An arginine on the first helix of this Streptomyces aminopeptidase was the site's most distinctive residue, with several side chains of the starting miniprotein binder gathered around it. All structures and binding effects here were computed by a model, not measured.

Target: MDERLRALGLVEGQRAARDLFAEVTARGLIAPGWLDSEVASRIGELARELYPRVPHRPLPVVRSGPRCMPSGSPGSIDDRAIEPDDMVVADLGPMFAGYGTLFARTAVAGRAPERLRLVDDLPKIFTAVRDAFHAELPMTGRQLYAEAEVLAVKAGWVLSARHAGRLTSMPPPEHADGSRPEAWIGPDNDRPLRRTTDEGRQAHWTLEIHLADEHRGFGGSYTGLLDLA

Starting binder: SEKISATAEENEENGYIIVEIKEGEIVNVIVLAPTKNKEVNELKKELIDKIKAKGTVEFVSKDVIDLIRISESKDEKEIIKLLKKLIKKID

That arginine was R4. Binder T7, E9 and E20 made polar contacts with it, while binder Y16, I18, I26 and V29 lay along its helix. Each design was compared with the parent, the best so far, and its edits were carried forward only if it did better.

## Design 1: positions 18 and 26

With I to Q at position 18 and I to T at position 26, predicted binding was worse than the parent's. I18 had rested against target R4 and L8, and I26 against E3, R4 and A7. The variant could not be placed reliably, perhaps because polar replacements covered this helix face poorly.

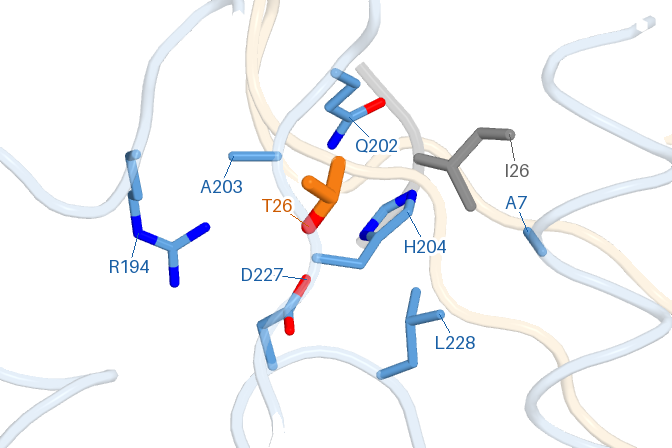
I to T at position 26, overlaid on the parent's pose near target A7 and Q202, with the old side chain gray, the new one orange and target residues blue. In every panel, a dashed line is a polar contact in that particular model; some don't hold up in repeat predictions, and the text doesn't count them.

## Design 2: positions 29 and 31

When V to E at position 29 and V to Q at position 31 were applied, predicted binding went down. V29 had sat against target A7 and V11, while V31 grazed V11 and R15. No dependable pose emerged. Burying a charge against that nonpolar patch may have been costly.

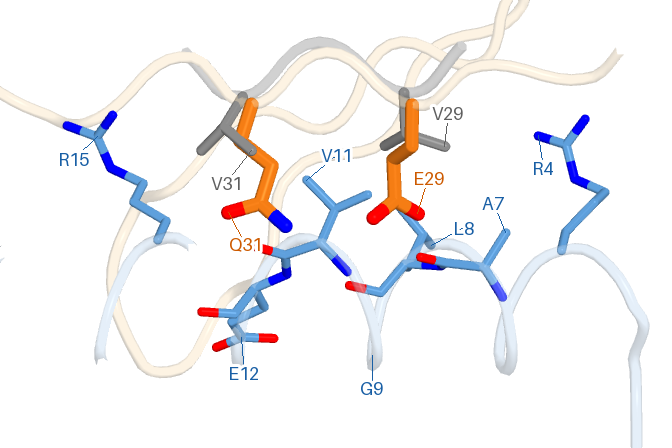
V to E at position 29 and V to Q at position 31, overlaid on the parent's pose near target A7, V11 and R15.

## Design 3: positions 29 and 31

V to Y at position 29 with V to D at position 31 likely disfavored complex formation. The placement was again uncertain. Both pairs fit the idea that target A7 and V11 suit a compact nonpolar neighbor, though neither isolated position 29.

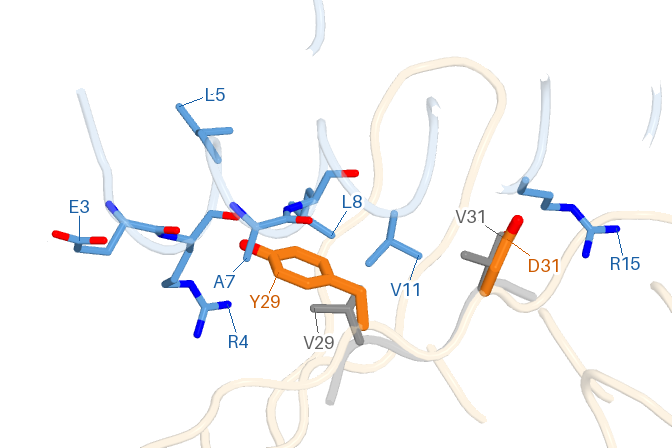
V to Y at position 29 and V to D at position 31, overlaid on the parent's pose near target A7, V11 and R15.

## Design 4: positions 13 and 28

When E to R at position 13 and N to V at position 28 were modeled, the complex was destabilized. Binder E13 had been near the like-charged target E12, and N28 had brushed L228. Reversing that charge might have been expected to help, but the pair gave no trustworthy pose to interpret.

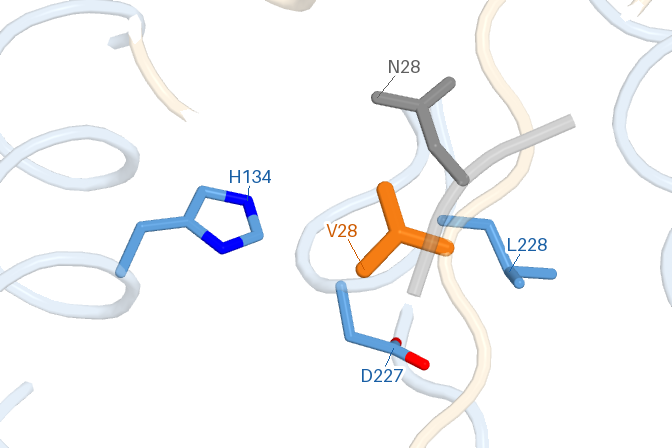
N to V at position 28, with target H134, D227 and L228.

## Design 5: positions 14 and 71

After N to F at position 14 and S to A at position 71, predicted affinity was about unchanged, so the parent stayed. N14 had skimmed target E12, whereas F14 leaned on R15. Position 71 made no lasting contact either way.

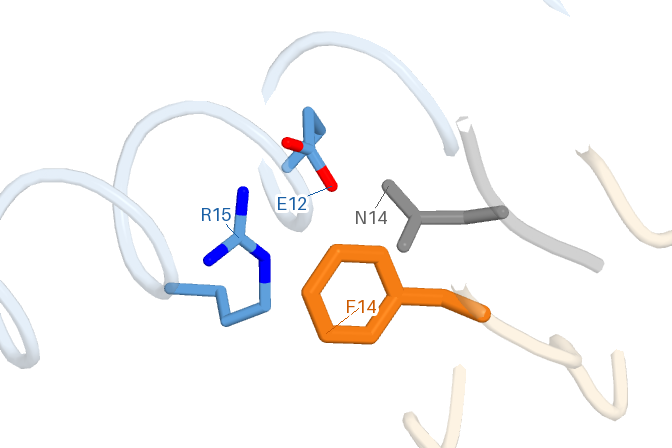
N to F at position 14, with target E12 and R15.

## Design 6: positions 16 and 27

Y to M at position 16 with V to I at position 27 was computed to be worse than the parent. Y16 had covered target L8 and E12 and hydrogen-bonded to E12, while V27 only grazed R194, D227 and L228. The pose became uncertain, possibly because methionine lacks tyrosine's ring and hydroxyl.

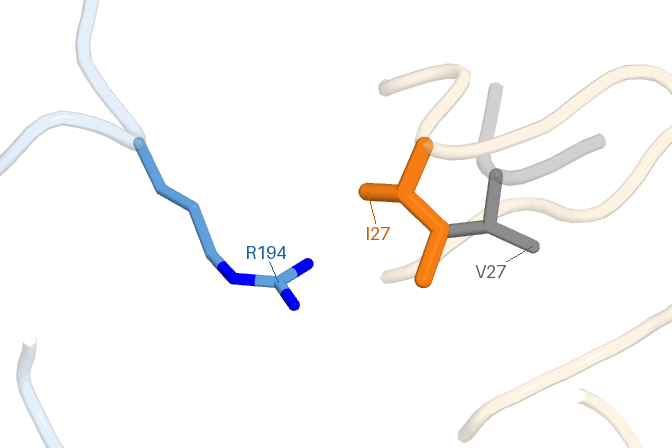
V to I at position 27, with target R194.

## Design 7: position 31

With V to S at position 31, predicted binding went up, and this became the parent. Serine kept the faint contacts with target V11 and R15 and added one with A229. A small polar residue may suit this edge, though the contacts explained little.

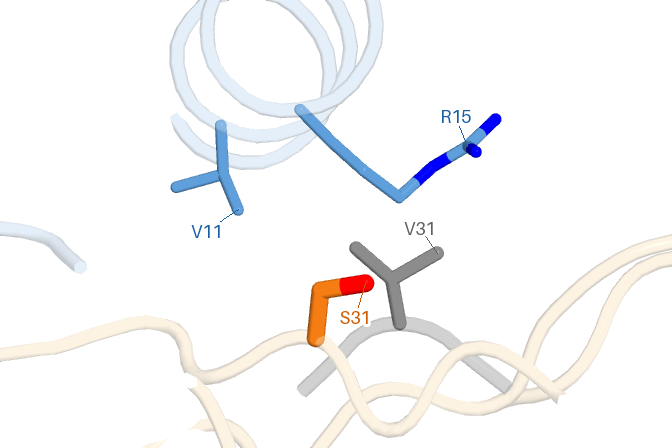
V to S at position 31, with target V11 and R15.

## Design 8: positions 7 and 25

T to E at position 7 with E to F at position 25 likely favored complex formation, and both were kept. Position 7 traded a hydrogen bond to target R4 for a salt bridge. E25 had only brushed R194 and Q202, but F25 settled against both and R195, plausibly because a flat ring lies well along such long side chains. Either edit could have supplied the gain.

Elsewhere, binder V29 reached target L8, binder E72 paired with R18, and binder I26 left A7.

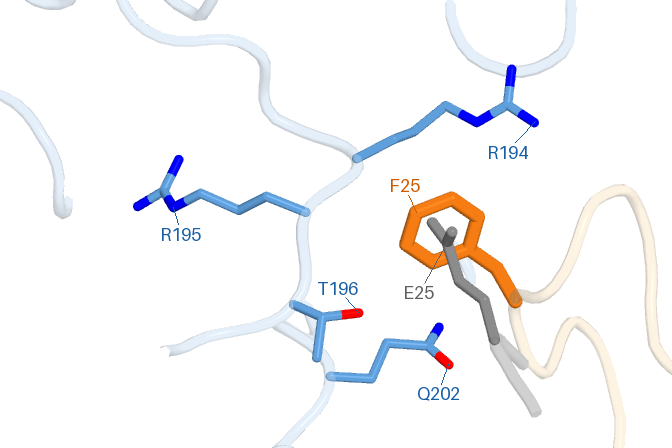
E to F at position 25, with target R194, R195, T196 and Q202.

## Design 9: position 9

When E to D at position 9 was modeled, the complex was destabilized. The salt bridge to target R4 disappeared, although binder N28 gained a hydrogen bond to H134. Aspartate keeps the charge but is one carbon shorter, so reach probably mattered.

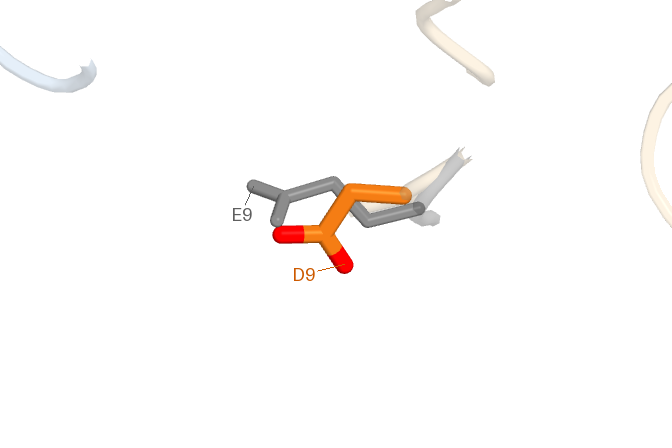
E to D at position 9, with the parent overlaid on the new pose and no target residue close enough to draw.

## Design 10: position 17

As a result of I to R at position 17, much predicted affinity was lost. Arginine touched target L8 more than isoleucine had, and binder V64 met H134, but F25 came away from R194. A charge beside leucine may have been a poor fit despite the added contact.

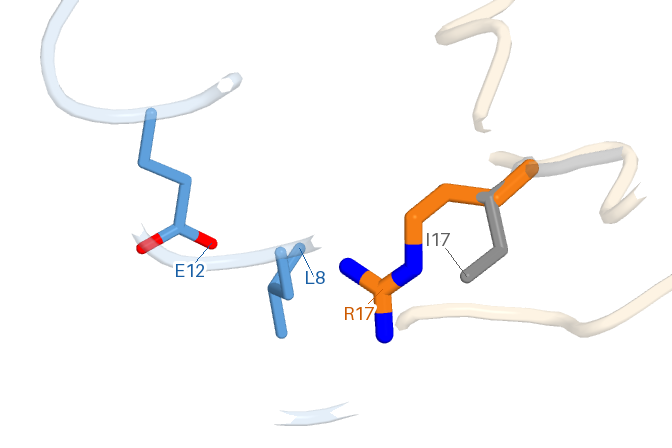
I to R at position 17 near target L8 and E12, with the parent overlaid on the new pose.

## Design 11: positions 9 and 22

E to D at position 9 with K to Q at position 22 was predicted to be far worse than the parent. The binder shifted, losing the bridge from E9 to target R4, the hydrogen bond from K22 to the H134 backbone, and the bridge from E72 to R18. The edit at position 9 had cost less alone, suggesting that the lysine also mattered.

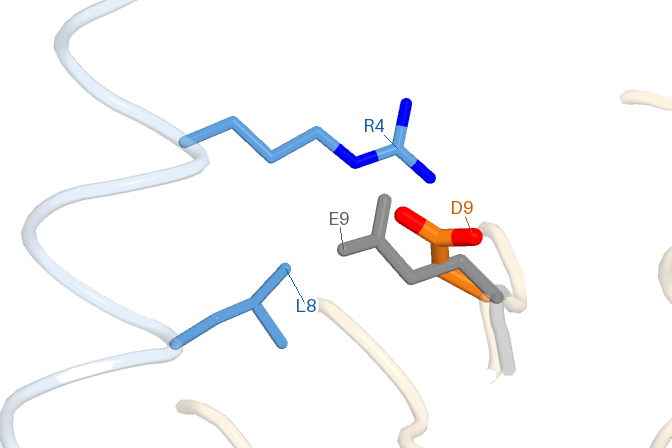
E to D at position 9 near target R4 and L8, with the parent overlaid on the new pose.

## Design 12: positions 11 and 72

When N to Q at position 11 and E to F at position 72 were applied, predicted binding fell sharply, with no reliable pose. N11 had merely grazed target L5, whereas E72 had lain against R15 and paired with R18. Losing that acid was the likelier cause, though it was not tested alone.

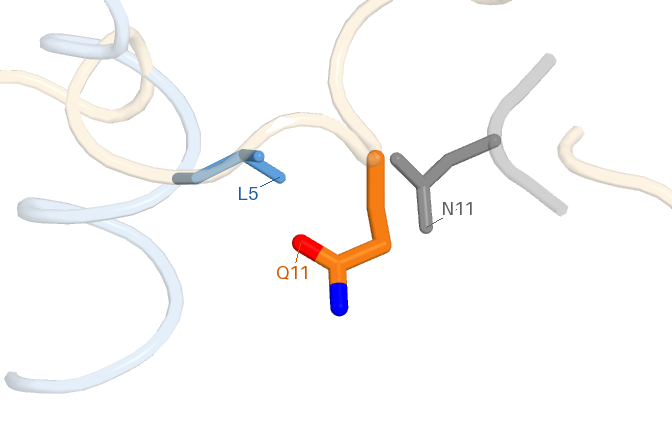
N to Q at position 11, overlaid on the parent's pose near target L5.

## Design 13: positions 59 and 69

F to I at position 59 with R to K at position 69 likely favored complex formation, giving a new parent. Neither position held a steady target contact before or after. Binder N28 now nestled against target A229, but any link to the edits was unexplained.

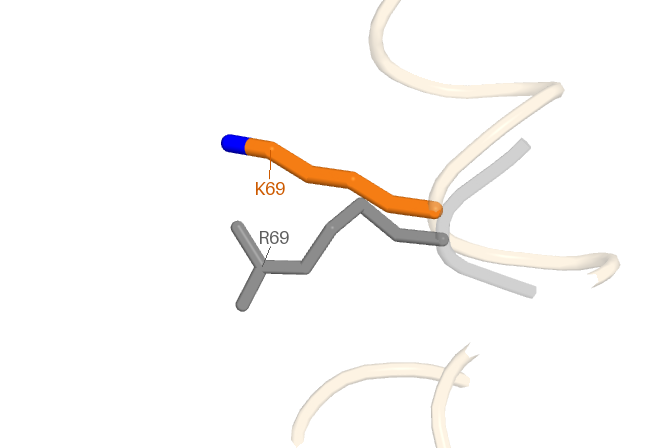
R to K at position 69, with no target residue close enough to draw.

## Design 14: positions 23 and 32

When E to K at position 23 and L to F at position 32 were modeled, the complex was strongly destabilized. E23's light contacts with target E136 and R194 vanished, and position 32 stayed off the interface.

By now the parent held target L8 with N14 and I17, and R4 with V19. The variant shifted and lost all of these, using Y16, I18 and E20 as the starting binder had. Repulsion between K23 and R194 may have contributed.

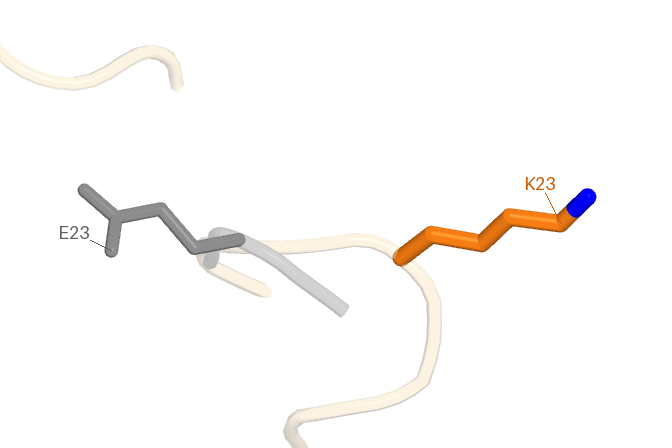
E to K at position 23, with the parent overlaid on the new pose and no target residue close enough to draw.

## Design 15: positions 1 and 25

After S to L at position 1 and F to A at position 25, predicted affinity dropped steeply. Position 1 lost a faint contact with target E136. Alanine only grazed Q202, leaving R194 and R195 uncovered, which probably mattered more. The binder shifted, again losing the contacts of N14, I17 and V19.

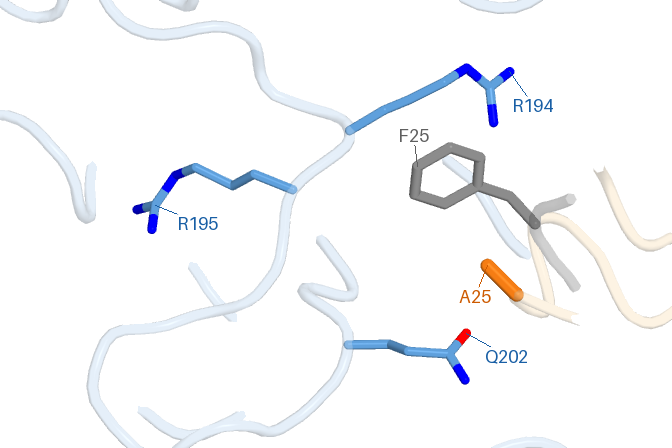
F to A at position 25, with target R194, R195 and Q202.

## Design 16: positions 23 and 25

E to Q at position 23 with F to Q at position 25 was computed to be far worse than the parent. Q23 lost touch with the target, Q25 kept only Q202, and a similar shift followed. Both replacements of F25 pointed to the ring's value, though each had a companion edit.

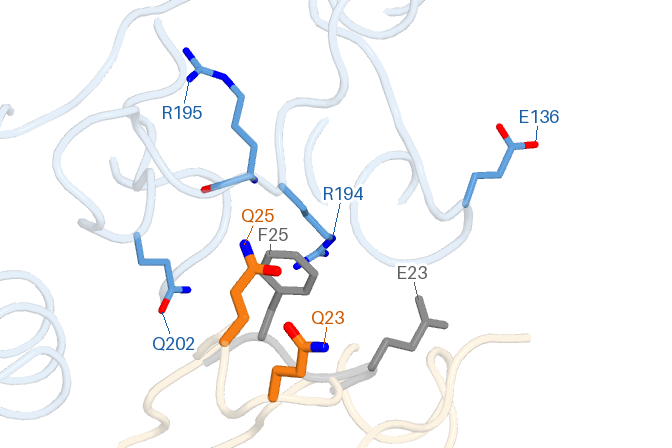
F to Q at position 25 and E to Q at position 23, with target E136, R194, R195 and Q202.

## Design 17: position 28

With N to A at position 28, predicted binding went down. Asparagine had rested on target A229, whereas alanine only skimmed H134, D227 and L228. The pose shifted, bringing binder Y16 back onto L8. Together with the earlier valine variant, this hinted that asparagine's shape or polarity suited the spot.

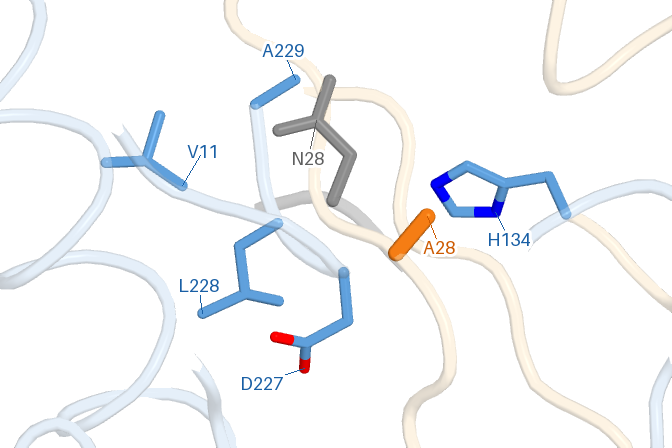
N to A at position 28, with target V11, H134, D227, L228 and A229.

## Design 18: position 12

E to D at position 12 likely disfavored complex formation, and by a wide margin. This binder loop residue had no steady target contact in either form, yet the pose shifted and N14, I17 and V19 lost their hold. Direct contacts did not explain why.

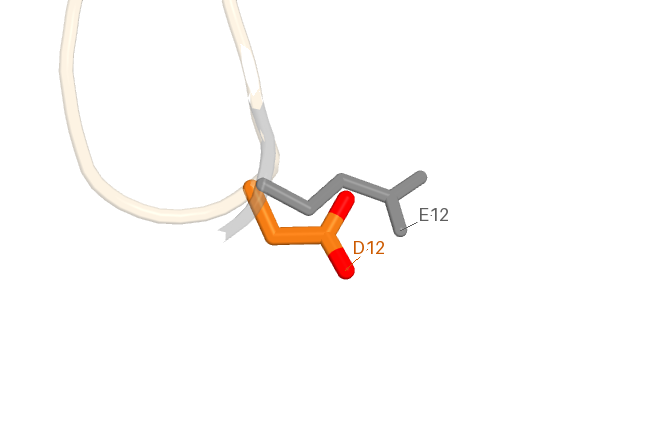
E to D at position 12, with the parent overlaid on the new pose and no target residue close enough to draw.

## What the predictions favored

Design 13 was the overall best, with a confidently modeled interface and far better predicted binding than the start. It carried T to E at position 7, E to F at position 25, V to S at position 31, F to I at position 59 and R to K at position 69.

Final binder: SEKISAEAEENEENGYIIVEIKEGFIVNVISLAPTKNKEVNELKKELIDKIKAKGTVEIVSKDVIDLIKISESKDEKEIIKLLKKLIKKID

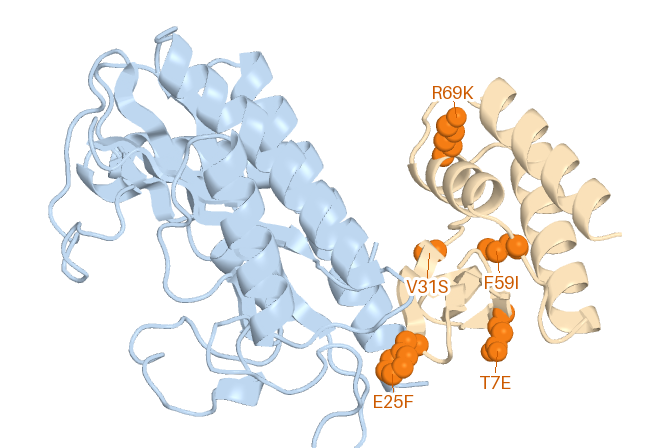
The whole final complex, with the target pale blue, the binder pale orange and the changed side chains as orange spheres.

The predictions favored acids facing the target's helical arginines: binder E7 and E9 at R4, and E72 at R18. Between them, they favored uncharged, mostly nonpolar cover, with binder V19 and I26 on R4, N14 and I17 on L8, and V29 on A7 and L8. A small serine suited position 31.

On the target's loops, they favored an aromatic ring at binder position 25 against R194, R195 and Q202, lysine at 22 reaching the H134 backbone, and asparagine at 28 against A229. The backbones of binder I26, V27 and S71 added hydrogen bonds to Q202, A229 and R15, respectively.

They argued against shortening the acid at position 9, putting charge beside the helix's nonpolar patch, or removing the ring at 25. Even a conservative edit outside the contact surface could displace the modeled binder, so the whole pose deserved a check after every edit.